Biochemist: The target is a Gordonia protein containing the allosteric (dimerisation) domain of 2-isopropylmalate synthase LeuA: MRSIQIHPTSLTPYGHGVRRLPTWFPPEAATMTTASFNNTYAPTGAISLDDLRIEPSAADMVRCTANVTVAARTVSLEATAAGTIGAMTSMLYDIGAGVEIMSFYQQTEGAEIITYLLCDRDGDRCWSYGRGRTGDESAVNALISGANQLAKN

The starting nanobody, numbered sequentially, is: QVQLVESGGGLVQAGGSLRLSCAASGNIRSTYISGWYRQTPGSQRELVATILTINGKDAGNTNYVDSVKGRFTISGDNAKNTVYLQMSSLKPEDTAVYYCNLREFPDDPGEPYNYWGQGTQVTVSS

Here is the predicted structure of the unmutated complex.
Amino acid sequence: MRSIQIHPTSLTPYGHGVRRLPTWFPPEAATMTTASFNNTYAPTGAISLDDLRIEPSAADMVRCTANVTVAARTVSLEATAAGTIGAMTSMLYDIGAGVEIMSFYQQTEGAEIITYLLCDRDGDRCWSYGRGRTGDESAVNALISGANQLAKN
Amino acid sequence: QVQLVESGGGLVQAGGSLRLSCAASGNIRSTYISGWYRQTPGSQRELVATILTINGKDAGNTNYVDSVKGRFTISGDNAKNTVYLQMSSLKPEDTAVYYCNLREFPDDPGEPYNYWGQGTQVTVSS
């Protein structure tokens, strides 16, 4: 198996699933079960993204519109930014759930892209994780997970 | 492999403005966090501002230390591999050596590559 990298979701023949994580991610996460890992770094919470549309805009900007449910209320949000992650950050700030990205890593896992974040909100930090079919989708999912973790605190 | 060159520092009166520039050269990956730190003698370097670039584009995600929020603005010109710090309403406590930082994330999981500039002095007189 010399040509196969061990990534999250890959397992050895002995059931020894070891994730290849960024160095800044907690080392104990490397050997968690998938369920424990997801519950810790990709928990659901008060904030869920129901729909996201991404459109090109002038000057290399993107215009994003989203339907977001916050504590059982759905709101429509809009932002224009240099990229989708920035637009989502702005929309989260608009609902009082903004977080800042301190560390970022993406990798491809089969047909999916995985994003790892270190998030910060007013000095409180968490690690988060997201998956998606695109880099933007996986990063947005990781960002919302970070917002949910830091809102619970 | 990556060299960072700061410019734009100097002496300015309180209430004034400065714009720092950090030009990066060499083989720079398309995803990185760049920004500015500052240091006074006898203290550790303090984060001032950071900005995230993903796939060669400014992601719009920024971070600022509380003491500069509303006064400093970080921005990037990715075509020139340059990051800027626009400093306004400068105070004497902003006096420090300002260091440019660029932190790359390799395609494989691993330790990010971390690059520092030589620093540029900013002095704010009362």

Where does it sit?

Structural biologist: Along the target's strand from Glu100 to Tyr105, the helix bearing Ile85 and Thr89, and the loop around Thr23. These structures, and every effect on binding, come from a prediction model's assessment of the interface rather than from measurement.

Biochemist: Would T31N disrupt binding?

Structural biologist: No, it is predicted to enhance binding, and becomes the working design. Threonine and asparagine in CDR1 both rest against the target's Phe104. Contacts with target Ile85 and Thr23 disappear elsewhere, so the gain has no obvious explanation.

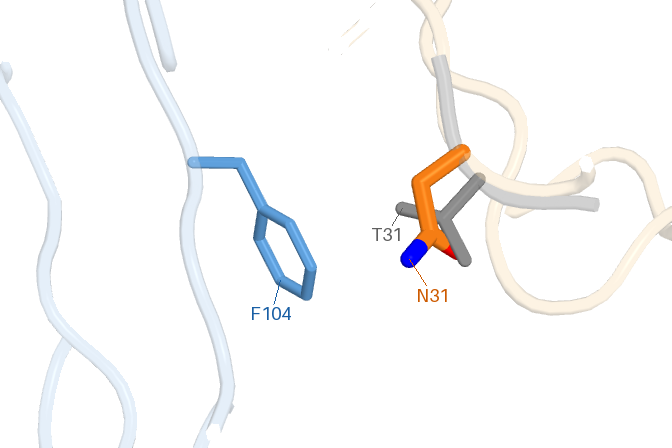
T31N beside target Phe104, with the old side chain gray, the new one orange and target residues blue. In every panel, a dashed line is a polar contact in that particular model; the discussion ignores those that don't recur across predictions.

Biochemist: Is I54V an improvement?

Structural biologist: Yes, a predicted improvement, and it stays. In CDR2, isoleucine touches target Phe104, while valine reaches Ile85 too. The binder's Asn61 and Asn63 also gain contacts along target residues 99 to 102. The smaller side chain perhaps lets the surfaces settle closer.

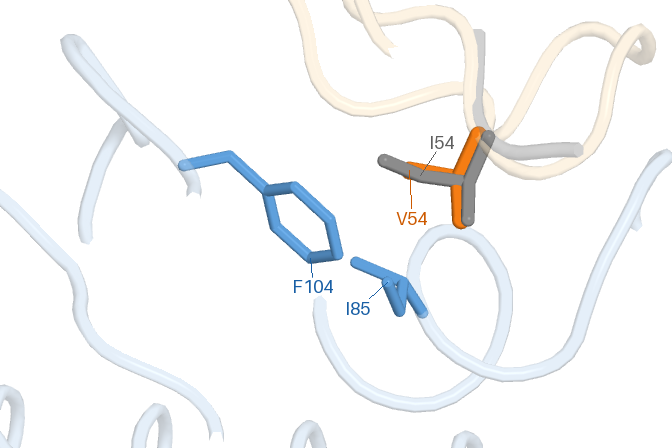
I54V with target Ile85 and Phe104.

Biochemist: What does N31I do to predicted affinity?

Structural biologist: It falls. Isoleucine still meets target Phe104, but the binder's Asn63 loses target Met102. Both threonine and isoleucine branch near the backbone, which may suit this spot less than asparagine's shape.

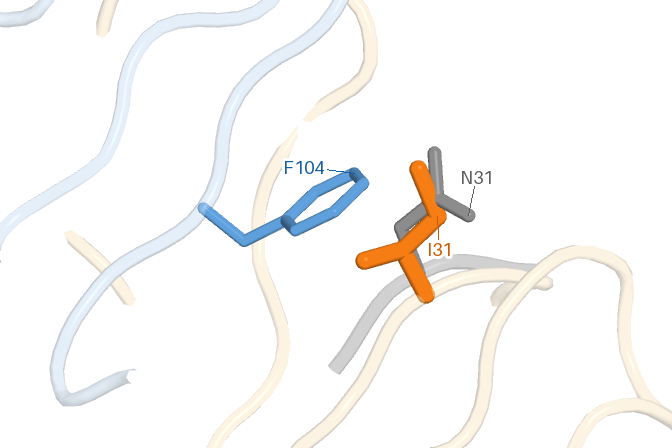
N31I with target Phe104.

Biochemist: Would K57E weaken binding?

Structural biologist: Yes, in the prediction. Either CDR2 side chain only grazes target Ala82, so I suspect the reversed charge, on a target surface that includes Asp60.

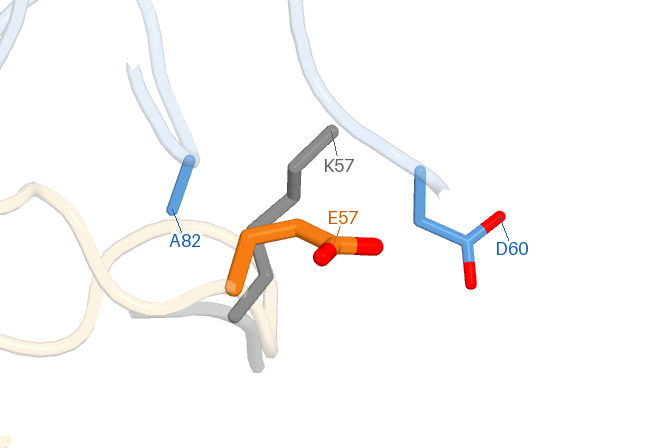
K57E with target Asp60 and Ala82.

Biochemist: Does P109G improve things?

Structural biologist: Yes, the predicted gain is large, and it joins the working design. Proline in CDR3 merely brushes target Arg20, whereas glycine makes a backbone-to-backbone hydrogen bond with target Thr23. Glycine's flexibility and free amide hydrogen probably allow this, outweighing the lost contact between binder Asn63 and target Met102.

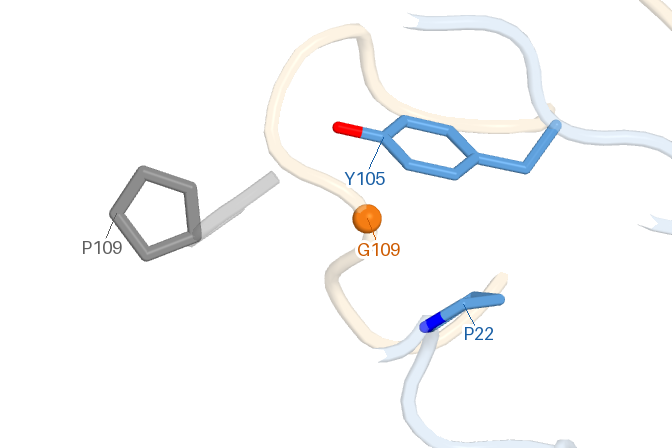
P109G with target Pro22 and Tyr105, the old binder overlaid on the new pose.

Biochemist: How does predicted affinity respond to D108E?

Structural biologist: It drops. Aspartate in CDR3 skims the target's Tyr105, and the longer glutamate skims Arg20 as well. Such faint contacts don't explain the loss.

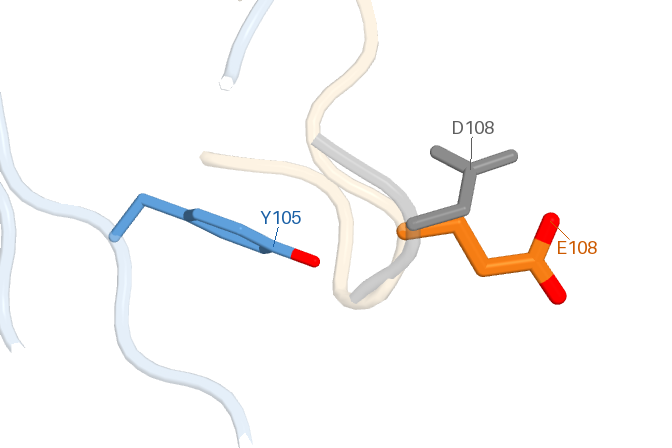
D108E with target Tyr105.

Biochemist: Would L52R disrupt binding?

Structural biologist: Yes, severely, according to the model. Leucine in CDR2 nestles against target Ile101 and Phe104, and with arginine no reliable placement of the binder emerges. That greasy patch presumably cannot accommodate a long, charged side chain.

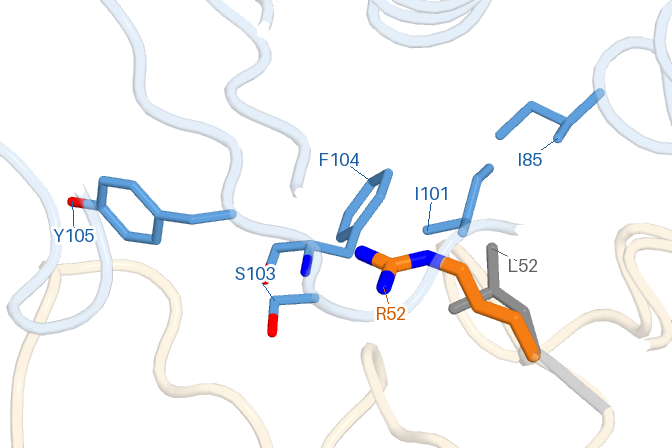
The L52R mutant overlaid on the earlier pose, with target Ile85, Ile101 and Phe104.

Biochemist: Is the F105Y mutant better?

Structural biologist: No, it is a large predicted regression. The CDR3 phenylalanine lies against target Ser103 and Phe104. Tyrosine keeps Ser103 and hydrogen-bonds to the backbone of target Met102, but loses Phe104. The new bond apparently cannot repay the lost ring packing.

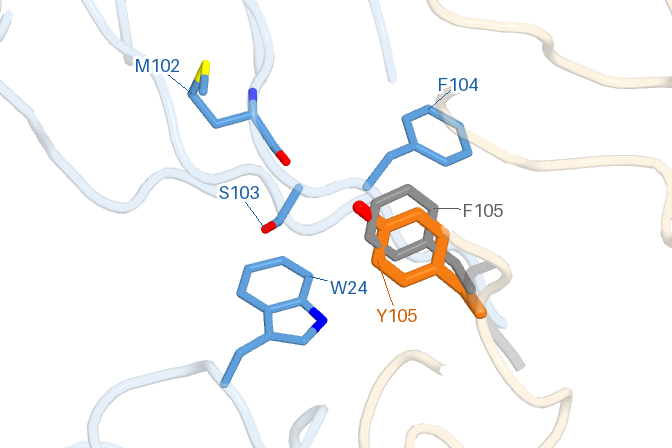
F105Y with target Trp24, Met102, Ser103 and Phe104.

Biochemist: Describe the predicted effect of A59N.

Structural biologist: Predicted affinity rises, so the change is kept. Alanine in CDR2 touches target Ile85 and shares a backbone hydrogen bond with Gly86, while asparagine only grazes Ala82. But the binder's neighbouring Asp58 now leans on target Gly83 and hydrogen-bonds to the backbone of Thr84 and Ile85. The benefit probably comes from aspartate capping the helix's start, where backbone amides need partners.

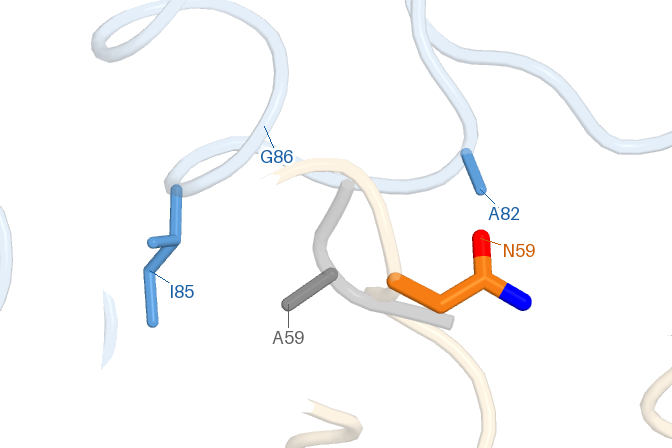
A59N with target Ala82, Ile85 and Gly86.

Biochemist: Would N59K disturb binding?

Structural biologist: No, predicted binding looks about the same, and the working design retains asparagine. Lysine adds only a glancing touch on target Gly86 to that on Ala82, suggesting neither side chain contributes much directly.

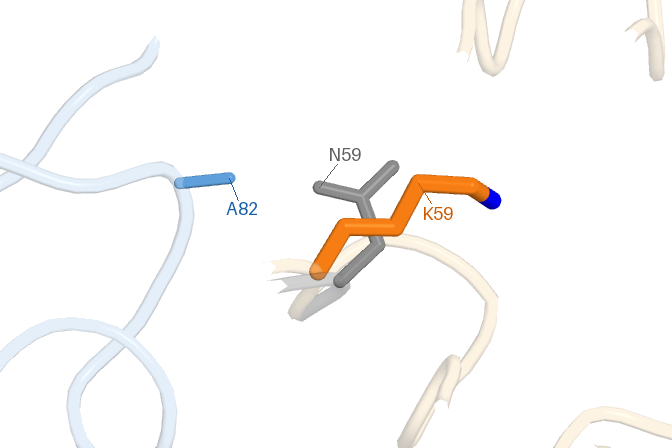
N59K with target Ala82.

Biochemist: Is K57M an improvement?

Structural biologist: No, a predicted regression. Lysine now brushes target Asp60 and Ala82, whereas methionine finds no lasting partner. The binder's Asp58 also loses its packing on target Ile85 and its bond to Gly86. Methionine is similarly long but neutral, which points to lysine's charge being useful.

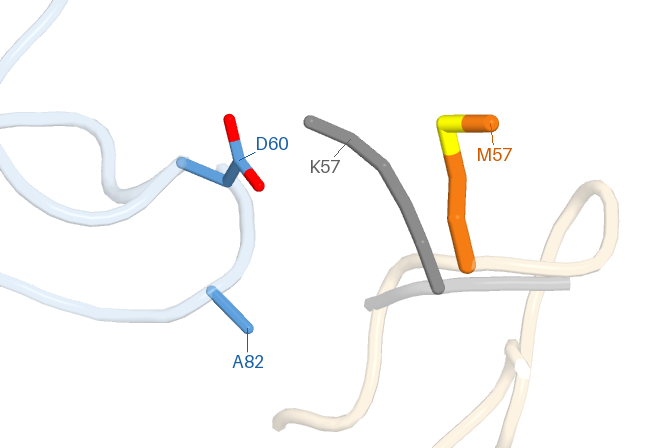
K57M with target Asp60 and Ala82.

Biochemist: What happens to predicted affinity on reverting with V54I?

Structural biologist: It falls sharply. Both side chains contact target Ile85 and Phe104, but the backbone of binder Asp107 loses its hydrogen bond to target Tyr105. The extra carbon may shift the binder's seating, consistent with the earlier preference for valine.

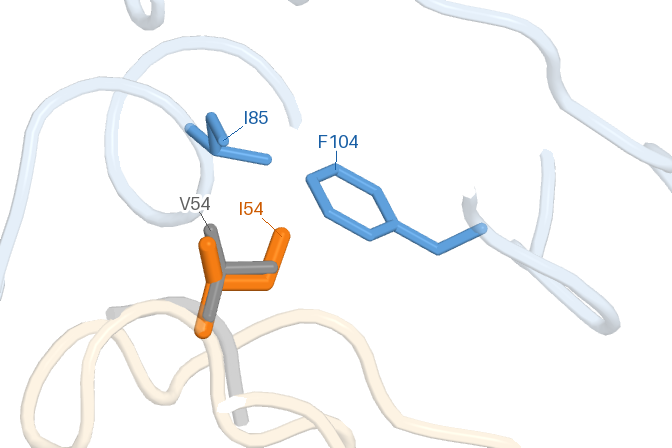
V54I with target Ile85 and Phe104.

Biochemist: Would K57D disrupt binding?

Structural biologist: Yes, predicted binding weakens. Aspartate gives up lysine's light contacts with target Asp60 and Ala82. The binder's Asn59 takes up target Ile85 and Gly86, while Asp58 loses Gly83 and its bonds to Thr84 and Ile85. Losing the positive charge may unsettle the helix cap.

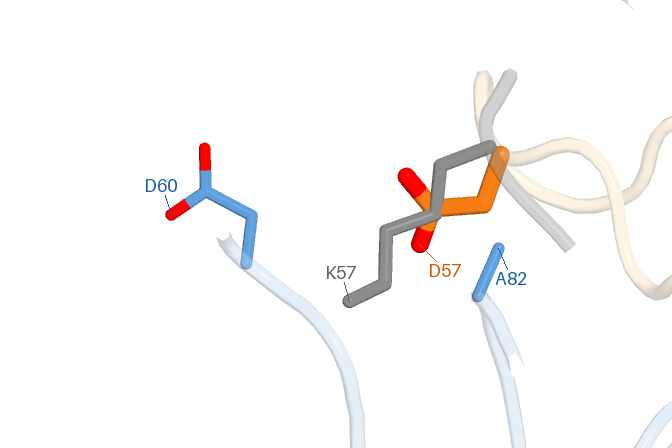
K57D with target Asp60 and Ala82.

Biochemist: Does F105I help?

Structural biologist: No, it is predicted to be much worse. Isoleucine keeps target Phe104 but loses Ser103. Taken with tyrosine, this suggests the site needs a flat, wholly nonpolar ring that covers both.

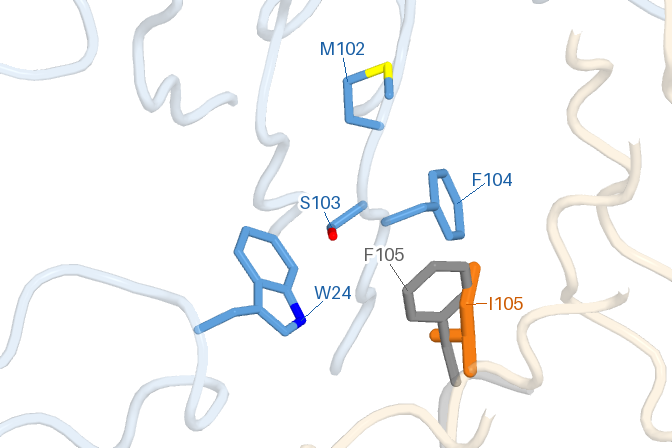
F105I with target Trp24, Met102, Ser103 and Phe104.

Biochemist: How does D58E alter predicted affinity?

Structural biologist: It declines. Glutamate keeps the Gly83 contact and the bonds to the target's backbone at Thr84 and Ile85, but loses the Gly86 bond and the packing on Ile85. Both acids sit near the like-charged target Asp136, so length is the likelier problem.

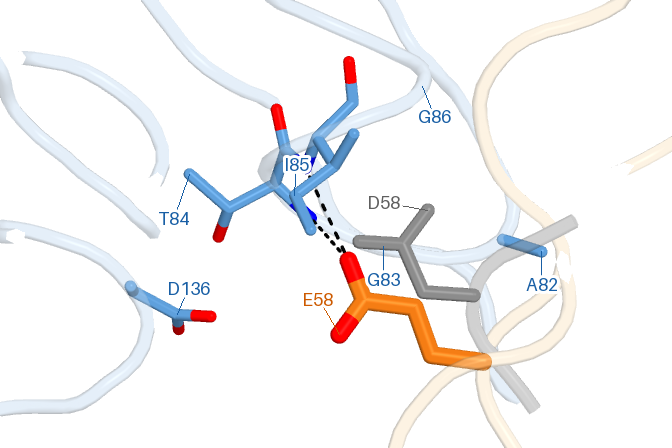
D58E with target Gly83, Thr84, Ile85, Gly86 and Asp136.

Biochemist: Would R103F disrupt binding?

Structural biologist: Yes, the predicted loss is large. The CDR3 arginine hydrogen-bonds to the backbone of target Met102, and with phenylalanine the model cannot place the binder confidently. A ring with no hydrogen-bond donor presumably removes an anchor.

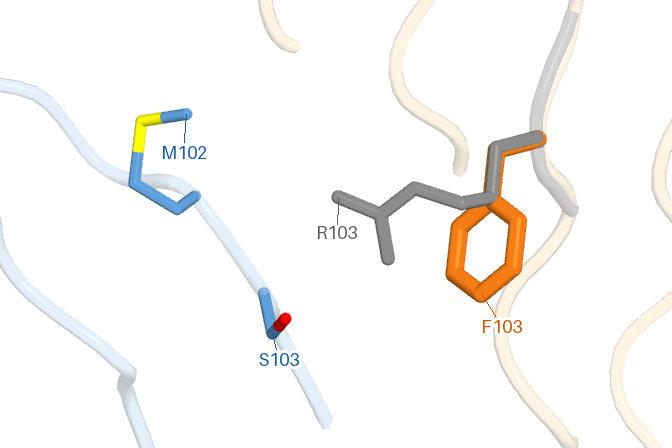
The R103F mutant overlaid on the earlier pose, with target Met102 and Ser103.

Biochemist: Which design comes out best overall?

Structural biologist: T31N/I54V/A59N/P109G, predicted to bind far better than the start, with a confidently modelled interface. Its sequence is: QVQLVESGGGLVQAGGSLRLSCAASGNIRSNYISGWYRQTPGSQRELVATILTVNGKDNGNTNYVDSVKGRFTISGDNAKNTVYLQMSSLKPEDTAVYYCNLREFPDDGGEPYNYWGQGTQVTVSS

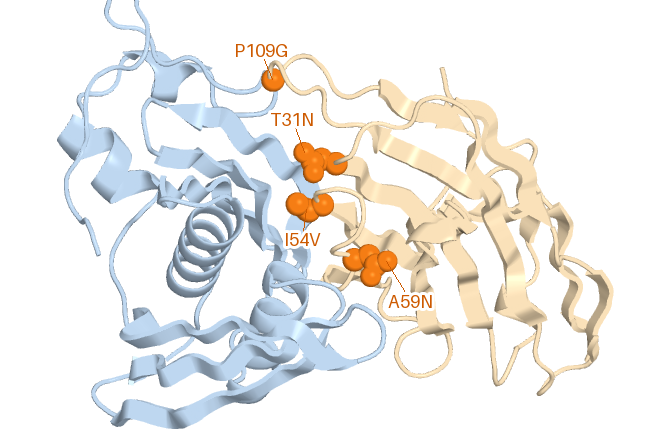
The whole final complex, target pale blue and binder pale orange, with side chains that differ from the start as orange spheres.

Biochemist: So what does this target want from a binder?

Structural biologist: The predictions favor close-fitting nonpolar cover for the target's Ile85, Ile101 and Phe104, supplied by the binder's Leu52, a small Val54 and an aromatic Phe105, with Asn31 alongside.

Around that core, they favor hydrogen bonds to the target's backbone. The binder's short Asp58 caps the helix, Arg103 holds the strand, and a flexible Gly109 reaches the Thr23 loop. Asn61 and Asp107 also bond to the strand, though neither is varied here. Position 57 prefers lysine, probably for its charge, and 59 does well with asparagine or lysine.

They disfavor arginine at 52, isoleucine at 31 or 54, tyrosine or isoleucine at 105, phenylalanine at 103, proline at 109, acids or methionine at 57, and lengthening the aspartates at 58 and 108.